The target was fungal ribosomal protein L38e.

Target sequence: MPREINDIKTFLEISRRKDASSARIKKNKATGQTKFKVRCQRYLYTLAVKDNDKAEKLKQSLPPSLTISETPKKNAKGKRVAKSS

Starting nanobody, numbered sequentially rather than by an antibody scheme: QVQLQESGGGLVQAGGSLRLSCAASGSSIELYLMGWYRQAPGKQRELVAVIVGDIANYADSVKGRFTISRDNAKNTVYLQMDSLRPEDTAVYYCNALSLYDINLDYWGQGTQVTVSS

Computed backbone of the complex, before any changes:
Amino acid sequence: MPREINDIKTFLEISRRKDASSARIKKNKATGQTKFKVRCQRYLYTLAVKDNDKAEKLKQSLPPSLTISETPKKNAKGKRVAKSS
Amino acid sequence: QVQLQESGGGLVQAGGSLRLSCAASGSSIELYLMGWYRQAPGKQRELVAVIVGDIANYADSVKGRFTISRDNAKNTVYLQMDSLRPEDTAVYYCNALSLYDINLDYWGQGTQVTVSS
């Protein structure tokens, strides 16, 4: 069940819980909003920020034990394999 | 509302060390997610280090060379910078993001760090 959190202290405490397994970070390019979602055993906790500097600071404040995925992620390379023989 | 004043920047040779200070007034640093950013000429500002409570984290480019710390009694955050490289040259900014209101953050004026080869 989603749970929206409005303060950073509570969100960081939740992210350090033993049942916190992963975090998802999604930026909505149209609005500039970045949502952080931390998966715990029972709930999906959500916090939203609108500033890129704040988003990066919050991302780096998450515990290293969390698996973090970002959406959209920078797609650096399309891979094309040239034909050869 | 908190006011932040950086100090400790300057010119240093590659391989050298500097310690930056961020003195806070008007509010306790314990109420904030404290961090250091830097901006080199022609580049976007980037996060260097962050500290909340006893937990610190760093940009990959500075891990093992930089250490963020805080002294709550002096209401001051530090950035110890060792093994400095020319690419560390930037204006370094202290930032305080309220732990209780995500919309409130405060910036210092910045301090210049220049690393010569």

All structures and effects on binding described here were computed predictions, not laboratory measurements.

## Round 1: I55K

Binder I55, in CDR2, rested against R16 on a target helix and was swapped for lysine. The variant ranked higher than the starting design and became the reference, the design on which further swaps were made and judged.

K55 had no lasting target contact. Binder V52 picked up target S61, while binder L99 stopped packing against target I8. These shifts did not clearly explain the gain.

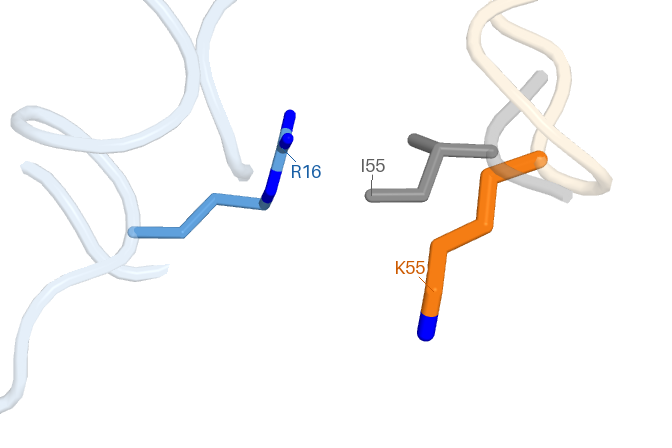
I55K beside target R16, with the old side chain in gray, the new one in orange and the target in blue. Each close-up shows one of several predicted models, with close polar atoms joined by dashes; the description keeps to bonds found in a majority of the models.

## Round 2: D101N

In CDR3, D101 had no steady partner on the target. Replacing it with asparagine was predicted to be neutral, and the reference stayed as it was. N101 was equally unengaged, so the charge here probably mattered little.

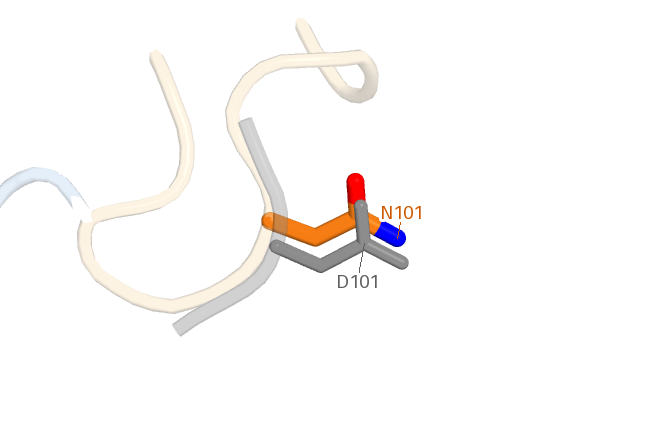
D101N, with no target residue near enough to show.

## Round 3: D105Y

CDR3 residue D105 formed a salt bridge with target K54, although it also lay near the like charge of target D51. A tyrosine here was expected to reduce affinity and was not kept.

Y105 lay against both target residues and hydrogen-bonded to the K54 backbone. That apparently did not make up for losing the charge pair.

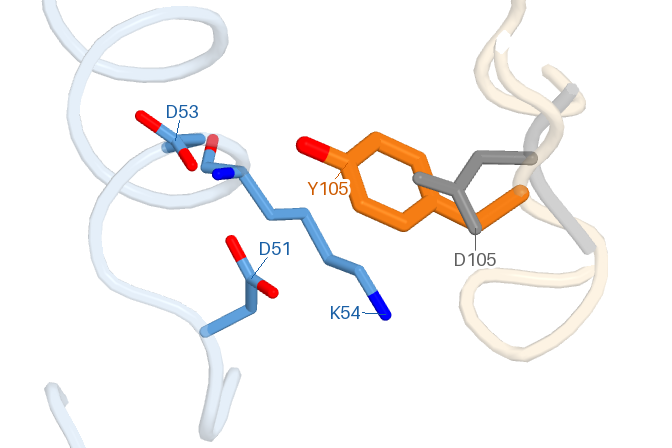
D105Y with target D51, D53 and K54.

## Round 4: L33Y

The CDR1 leucine at 33 touched target K57 and S61, and its backbone hydrogen-bonded to K57. With tyrosine in its place, the design ranked far lower than the reference.

Y33 kept those contacts, reached target I8 and L12, and added hydrogen bonds to S61 and the K57 backbone. However, binder Y37, V50 and V52 lost their packing against target K57, Q60 and S61, respectively. The larger ring may have won its contacts at the expense of the surrounding fit.

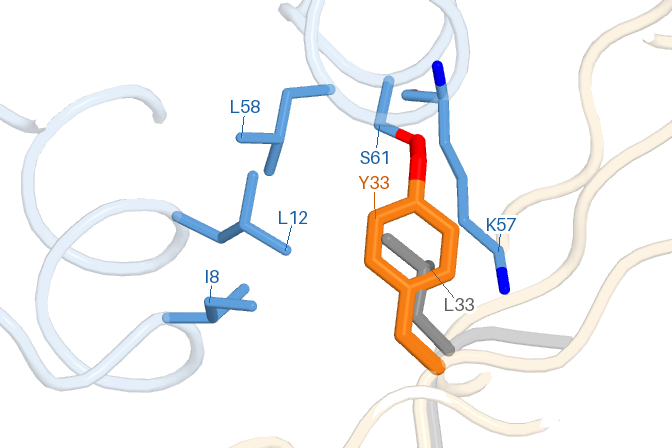
L33Y among target I8, L12, K57, L58 and S61.

## Round 5: N95F

N95, at the start of CDR3, hydrogen-bonded to target K57 through both side chain and backbone. The swap to phenylalanine was predicted to be strongly deleterious.

F95 merely leaned on K57, and binder L33 also lost its backbone bond to that lysine. A bulky ring without a polar group probably disrupted the arrangement that held the lysine's charged tip.

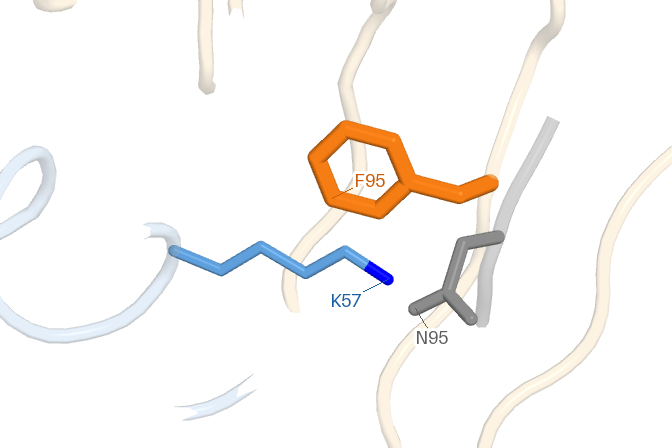
N95F next to target K57.

## Round 6: G35L+L97P+L99M

Binder G35 in CDR1 only grazed target K57. In CDR3, L97 sat against target I8, K54 and K57, and L99 paired backbone to backbone with target I8 and K9. Together, the three swaps ranked far lower.

No reliable binding pose emerged. Proline may have distorted CDR3, or leucine crowded the space at 35, but no single swap could be blamed.

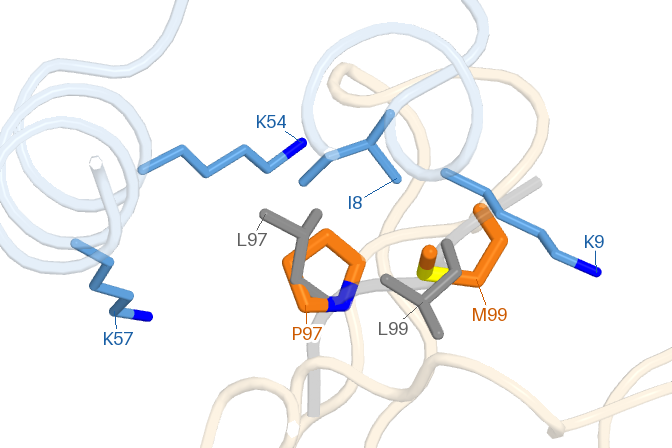
L99M and L97P with target I8, K9, K54 and K57.

## Round 7: L33D+M34W+L97Q

Binder L33 and L97 both flanked target K57, while M34 in CDR1 scarcely reached it. This combination was expected to reduce affinity sharply.

The nanobody could not be placed on the target with confidence. Making both leucines polar plausibly removed useful nonpolar packing, though the large tryptophan could also have disturbed CDR1.

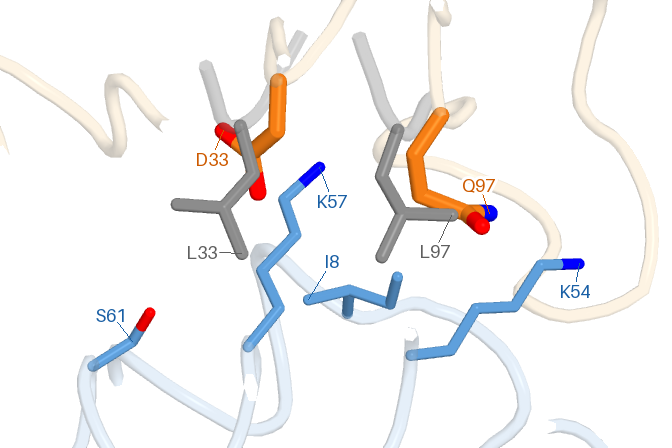
L97Q and L33D with target I8, K54, K57 and S61.

## Round 8: Y32F+Y58S+D101N

Neither Y32 in CDR1 nor D101 in CDR3 had a steady target contact, and Y58 in CDR2 only brushed target Q60. The set was predicted to be beneficial, and all three swaps joined I55K in the reference.

The new residues were no more engaged than the old. Elsewhere, binder N57 gained a hydrogen bond to target Q60 and binder L99 packed against target I8 again, while binder D105 lost its salt bridge to target K54. The benefit seemed indirect, and this round alone could not assign it to one swap.

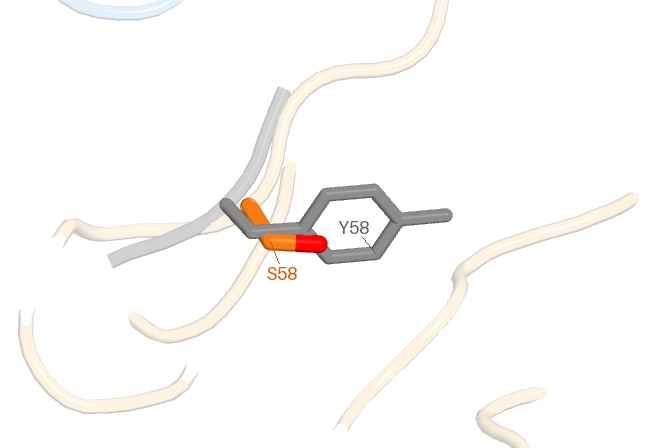
Y58S, with no target residue within drawing range.

## Round 9: L33R+L99R+I102T

Binder L33 contacted target K57 and S61, and binder L99 lay along target I8 and K9. I102 in CDR3 touched target I8, L47 and V49, with a backbone hydrogen bond to target K54. The triple variant ranked far lower.

Its pose was too uncertain to read contacts from. Placing arginines near target lysines may have added repulsion while removing nonpolar packing, but the effects could not be separated.

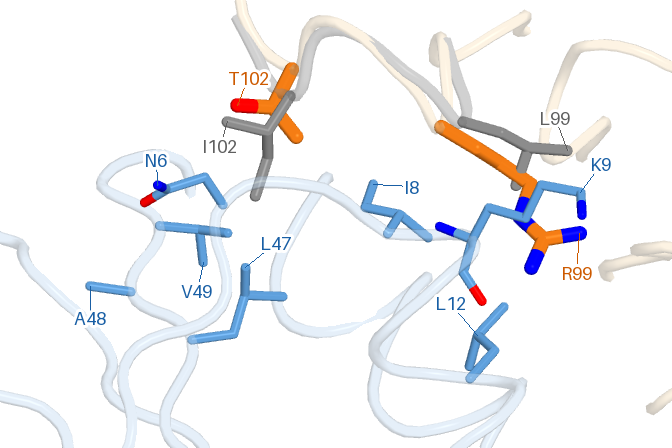
I102T and L99R overlaid on the earlier design's pose, near target I8, K9, L47 and V49.

## Round 10: S58Y

Binder S58, in marginal contact with target Q60, was returned to tyrosine. The reversal was predicted to be deleterious, so serine stayed.

Y58 also hardly touched Q60, and the salt bridge from binder D105 to target K54 reappeared. This isolated serine 58 as a useful part of round 8, although the contacts did not reveal why.

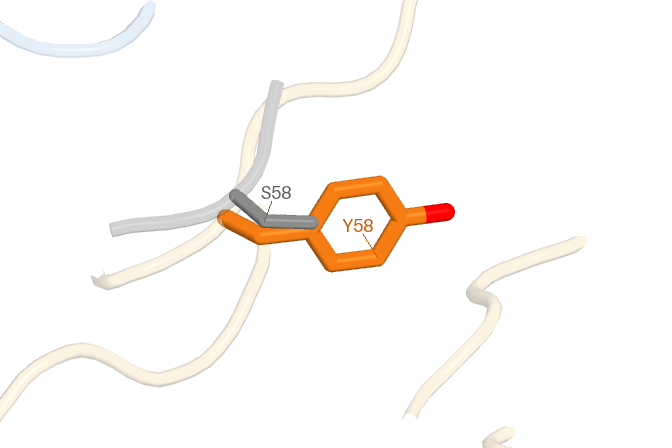
S58Y, with no target residue close enough to appear.

## Round 11: I102R

Binder I102 lay against target I8 and the strand residue L47, as well as V49, and its backbone bonded to target K54. Arginine here was expected to enhance affinity and was carried into the reference.

R102 kept the packing with I8 and L47, gave up the V49 and K54 contacts, and hydrogen-bonded to the backbone of target A48. Binder D105 regained its salt bridge to target K54. Arginine probably suited this spot because its long stem could cover nonpolar surface while the residue also bonded to the strand.

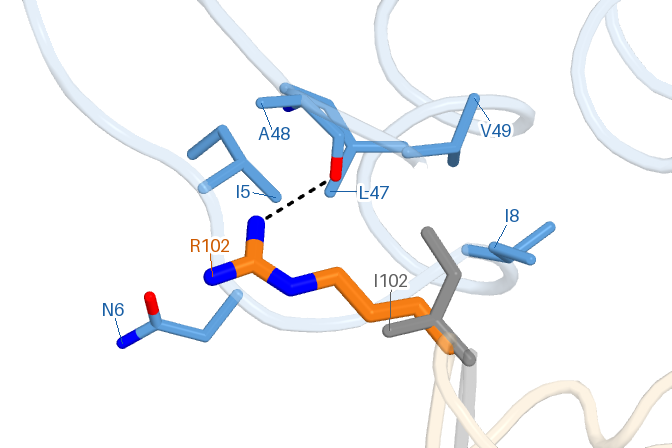
I102R with target I5, N6, I8, L47, A48 and V49.

## Round 12: N57E

N57 in the binder's CDR2 hydrogen-bonded to both the backbone and side chain of target Q60. The glutamate variant ranked lower than the reference.

E57 lost those bonds and only skimmed target Q60 and P64, while binder V52 came away from target L12. The longer side chain was probably a poor geometric match for Q60.

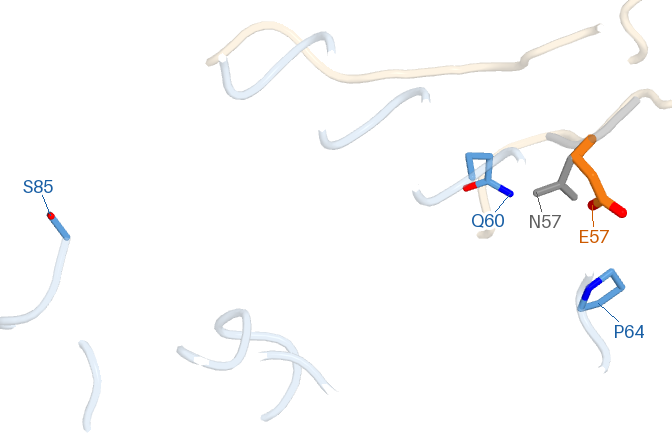
N57E with target Q60, P64 and S85.

## Round 13: N57D

The same binder asparagine, bonded to target Q60, was next swapped for aspartate. This was predicted to be neutral, and N57 was retained.

D57 packed against Q60 and kept a hydrogen bond to it, and the backbone of binder S58 also bonded to Q60. Since aspartate shares glutamate's charge but asparagine's size, length seemed to matter more than charge here.

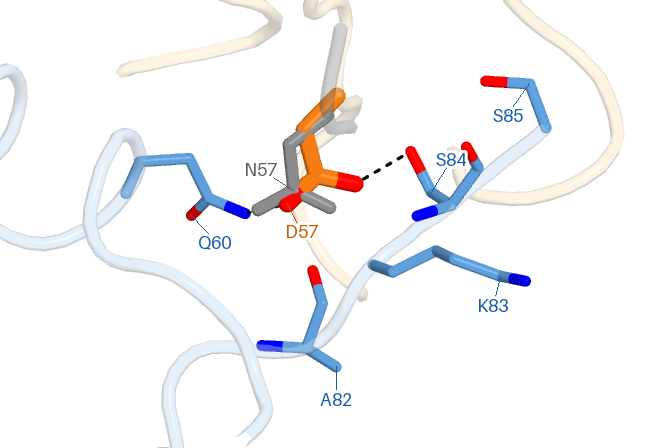
N57D with target Q60 and A82 through S85.

## Round 14: V52Y+N57S+N95Y

In CDR2, V52 touched target L12 and N57 bonded to target Q60, while N95 in CDR3 held target K57. Swapping all three was predicted to be highly deleterious.

No dependable complex was obtained. The aromatic ring at 95 recalled round 5 and was a plausible cause, but either CDR2 swap could have contributed.

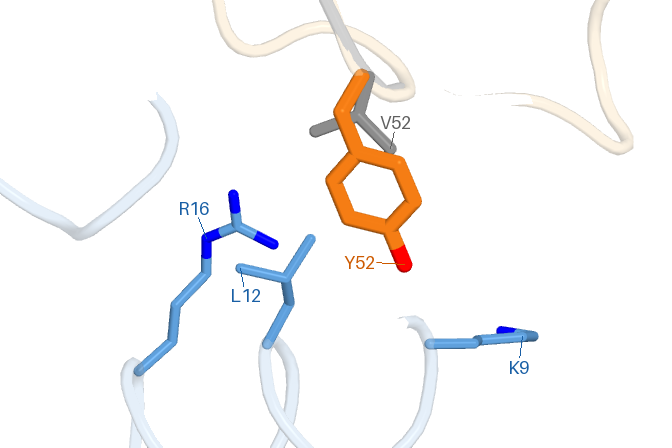
V52Y superimposed on the earlier design's pose, with target K9, L12 and R16.

## Round 15: D105Q

Binder D105, packed against target K54 and salt-bridged to it, was changed to glutamine. A large reduction in affinity was expected.

The variant had no trustworthy pose. As with tyrosine, the negative charge was gone, suggesting that an acid was valuable near K54, even though the round 8 design had managed without a steady bridge. Why glutamine cost more than tyrosine was unclear.

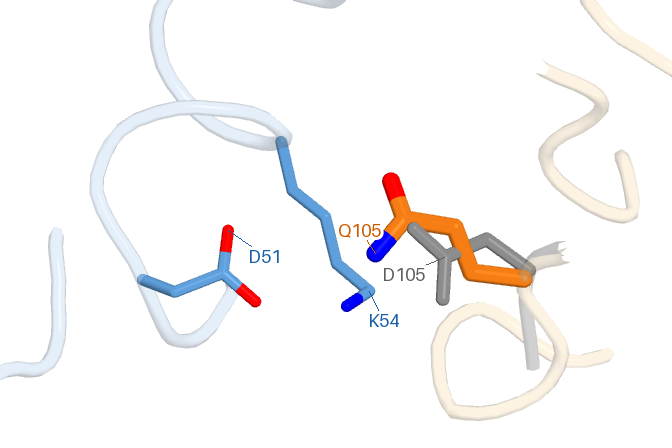
D105Q laid over the earlier design's pose, beside target D51 and K54.

## Round 16: L33F+Y100H+R102N

Binder L33 met target K57 and S61, and Y100 in CDR3 rested on target K9. Binder R102 engaged target I8, L47 and the A48 backbone. With the three swaps, the design ranked far lower.

F33 additionally reached target L58, and H100 added a hydrogen bond to target D7. N102 kept the A48 bond but lost target L47. Binder N57 lost its bond to the side chain of target Q60, and binder Y37 no longer packed against target K57. That last loss also occurred with L33Y, hinting at crowding by a ring at 33, though this swap was not tested alone.

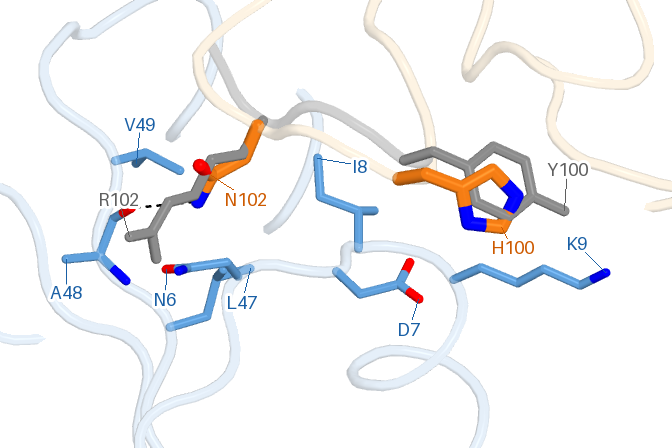
R102N and Y100H with target D7, I8, K9, L47 and A48.

## Round 17: N103R

CDR3 residue N103 made only glancing contact with target K54. Arginine was predicted to be neutral and was not adopted. R103 stayed just as peripheral, which probably explained why its added size and charge were tolerated.

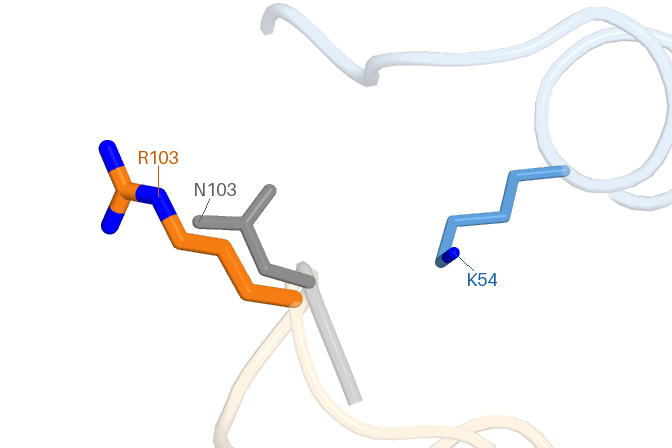
N103R near target K54.

## Round 18: L33I+L97D+L99F

Between them, binder L33, L97 and L99 covered target I8, K9, K54, K57 and S61. Replacing them together was expected to reduce affinity greatly.

The prediction did not settle on a convincing pose. Aspartate at 97 may have been ill suited to lie against the nonpolar target I8, but the shape changes at 33 and 99 could not be ruled out.

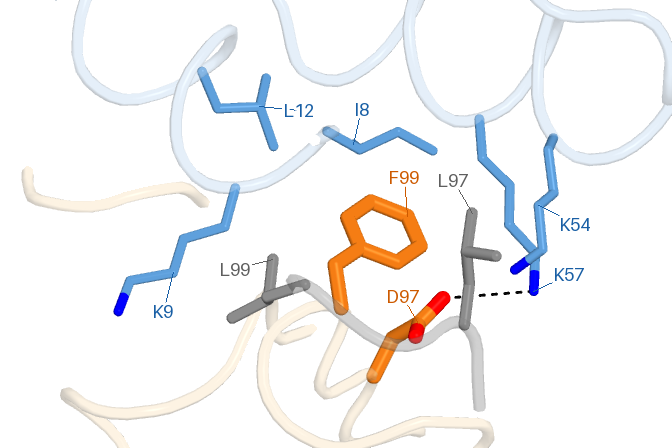
L99F and L97D with target I8, K9, L12, K54 and K57.

## The final design

The best design was the reference from round 11, carrying Y32F+I55K+Y58S+D101N+I102R. It ranked far higher than the starting nanobody, and its interface was predicted with confidence.

Final sequence: QVQLQESGGGLVQAGGSLRLSCAASGSSIELFLMGWYRQAPGKQRELVAVIVGDKANSADSVKGRFTISRDNAKNTVYLQMDSLRPEDTAVYYCNALSLYNRNLDYWGQGTQVTVSS

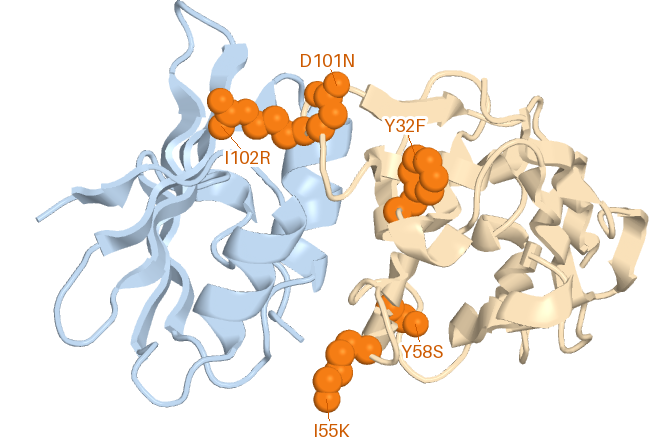
The final complex, with the target in pale blue, the binder in pale orange and side chains that differ from the start as orange spheres.

## What the predictions favored

The modelled interface centered on target K57. Binder L33 and L97 packed against it, helped by Y37, L47 and V50, while binder N95 and the L33 backbone supplied hydrogen bonds. The predictions favored leucine at 33 and a small polar side chain at 95. Leucines at 97 and 99 also looked worth keeping, although they were changed only in combinations.

Around this core, the predictions favored an acid at binder 105 facing target K54, a short hydrogen-bonding asparagine or aspartate at 57 facing target Q60, and arginine at 102 against target I8, L47 and the A48 backbone. Framework residues Y37, R45 and W107 engaged target D53 but were never varied. Lysine at binder 55 and serine at 58 helped with little or no direct contact, while 101 and 103 tolerated the swaps tried.

The changes to avoid were aromatic rings at binder 33 or 95, the longer glutamate at 57, loss of the acid at 105, and replacing several core leucines at once. Extra contacts from a bulky residue were no sign of better predicted binding when its neighbors lost theirs.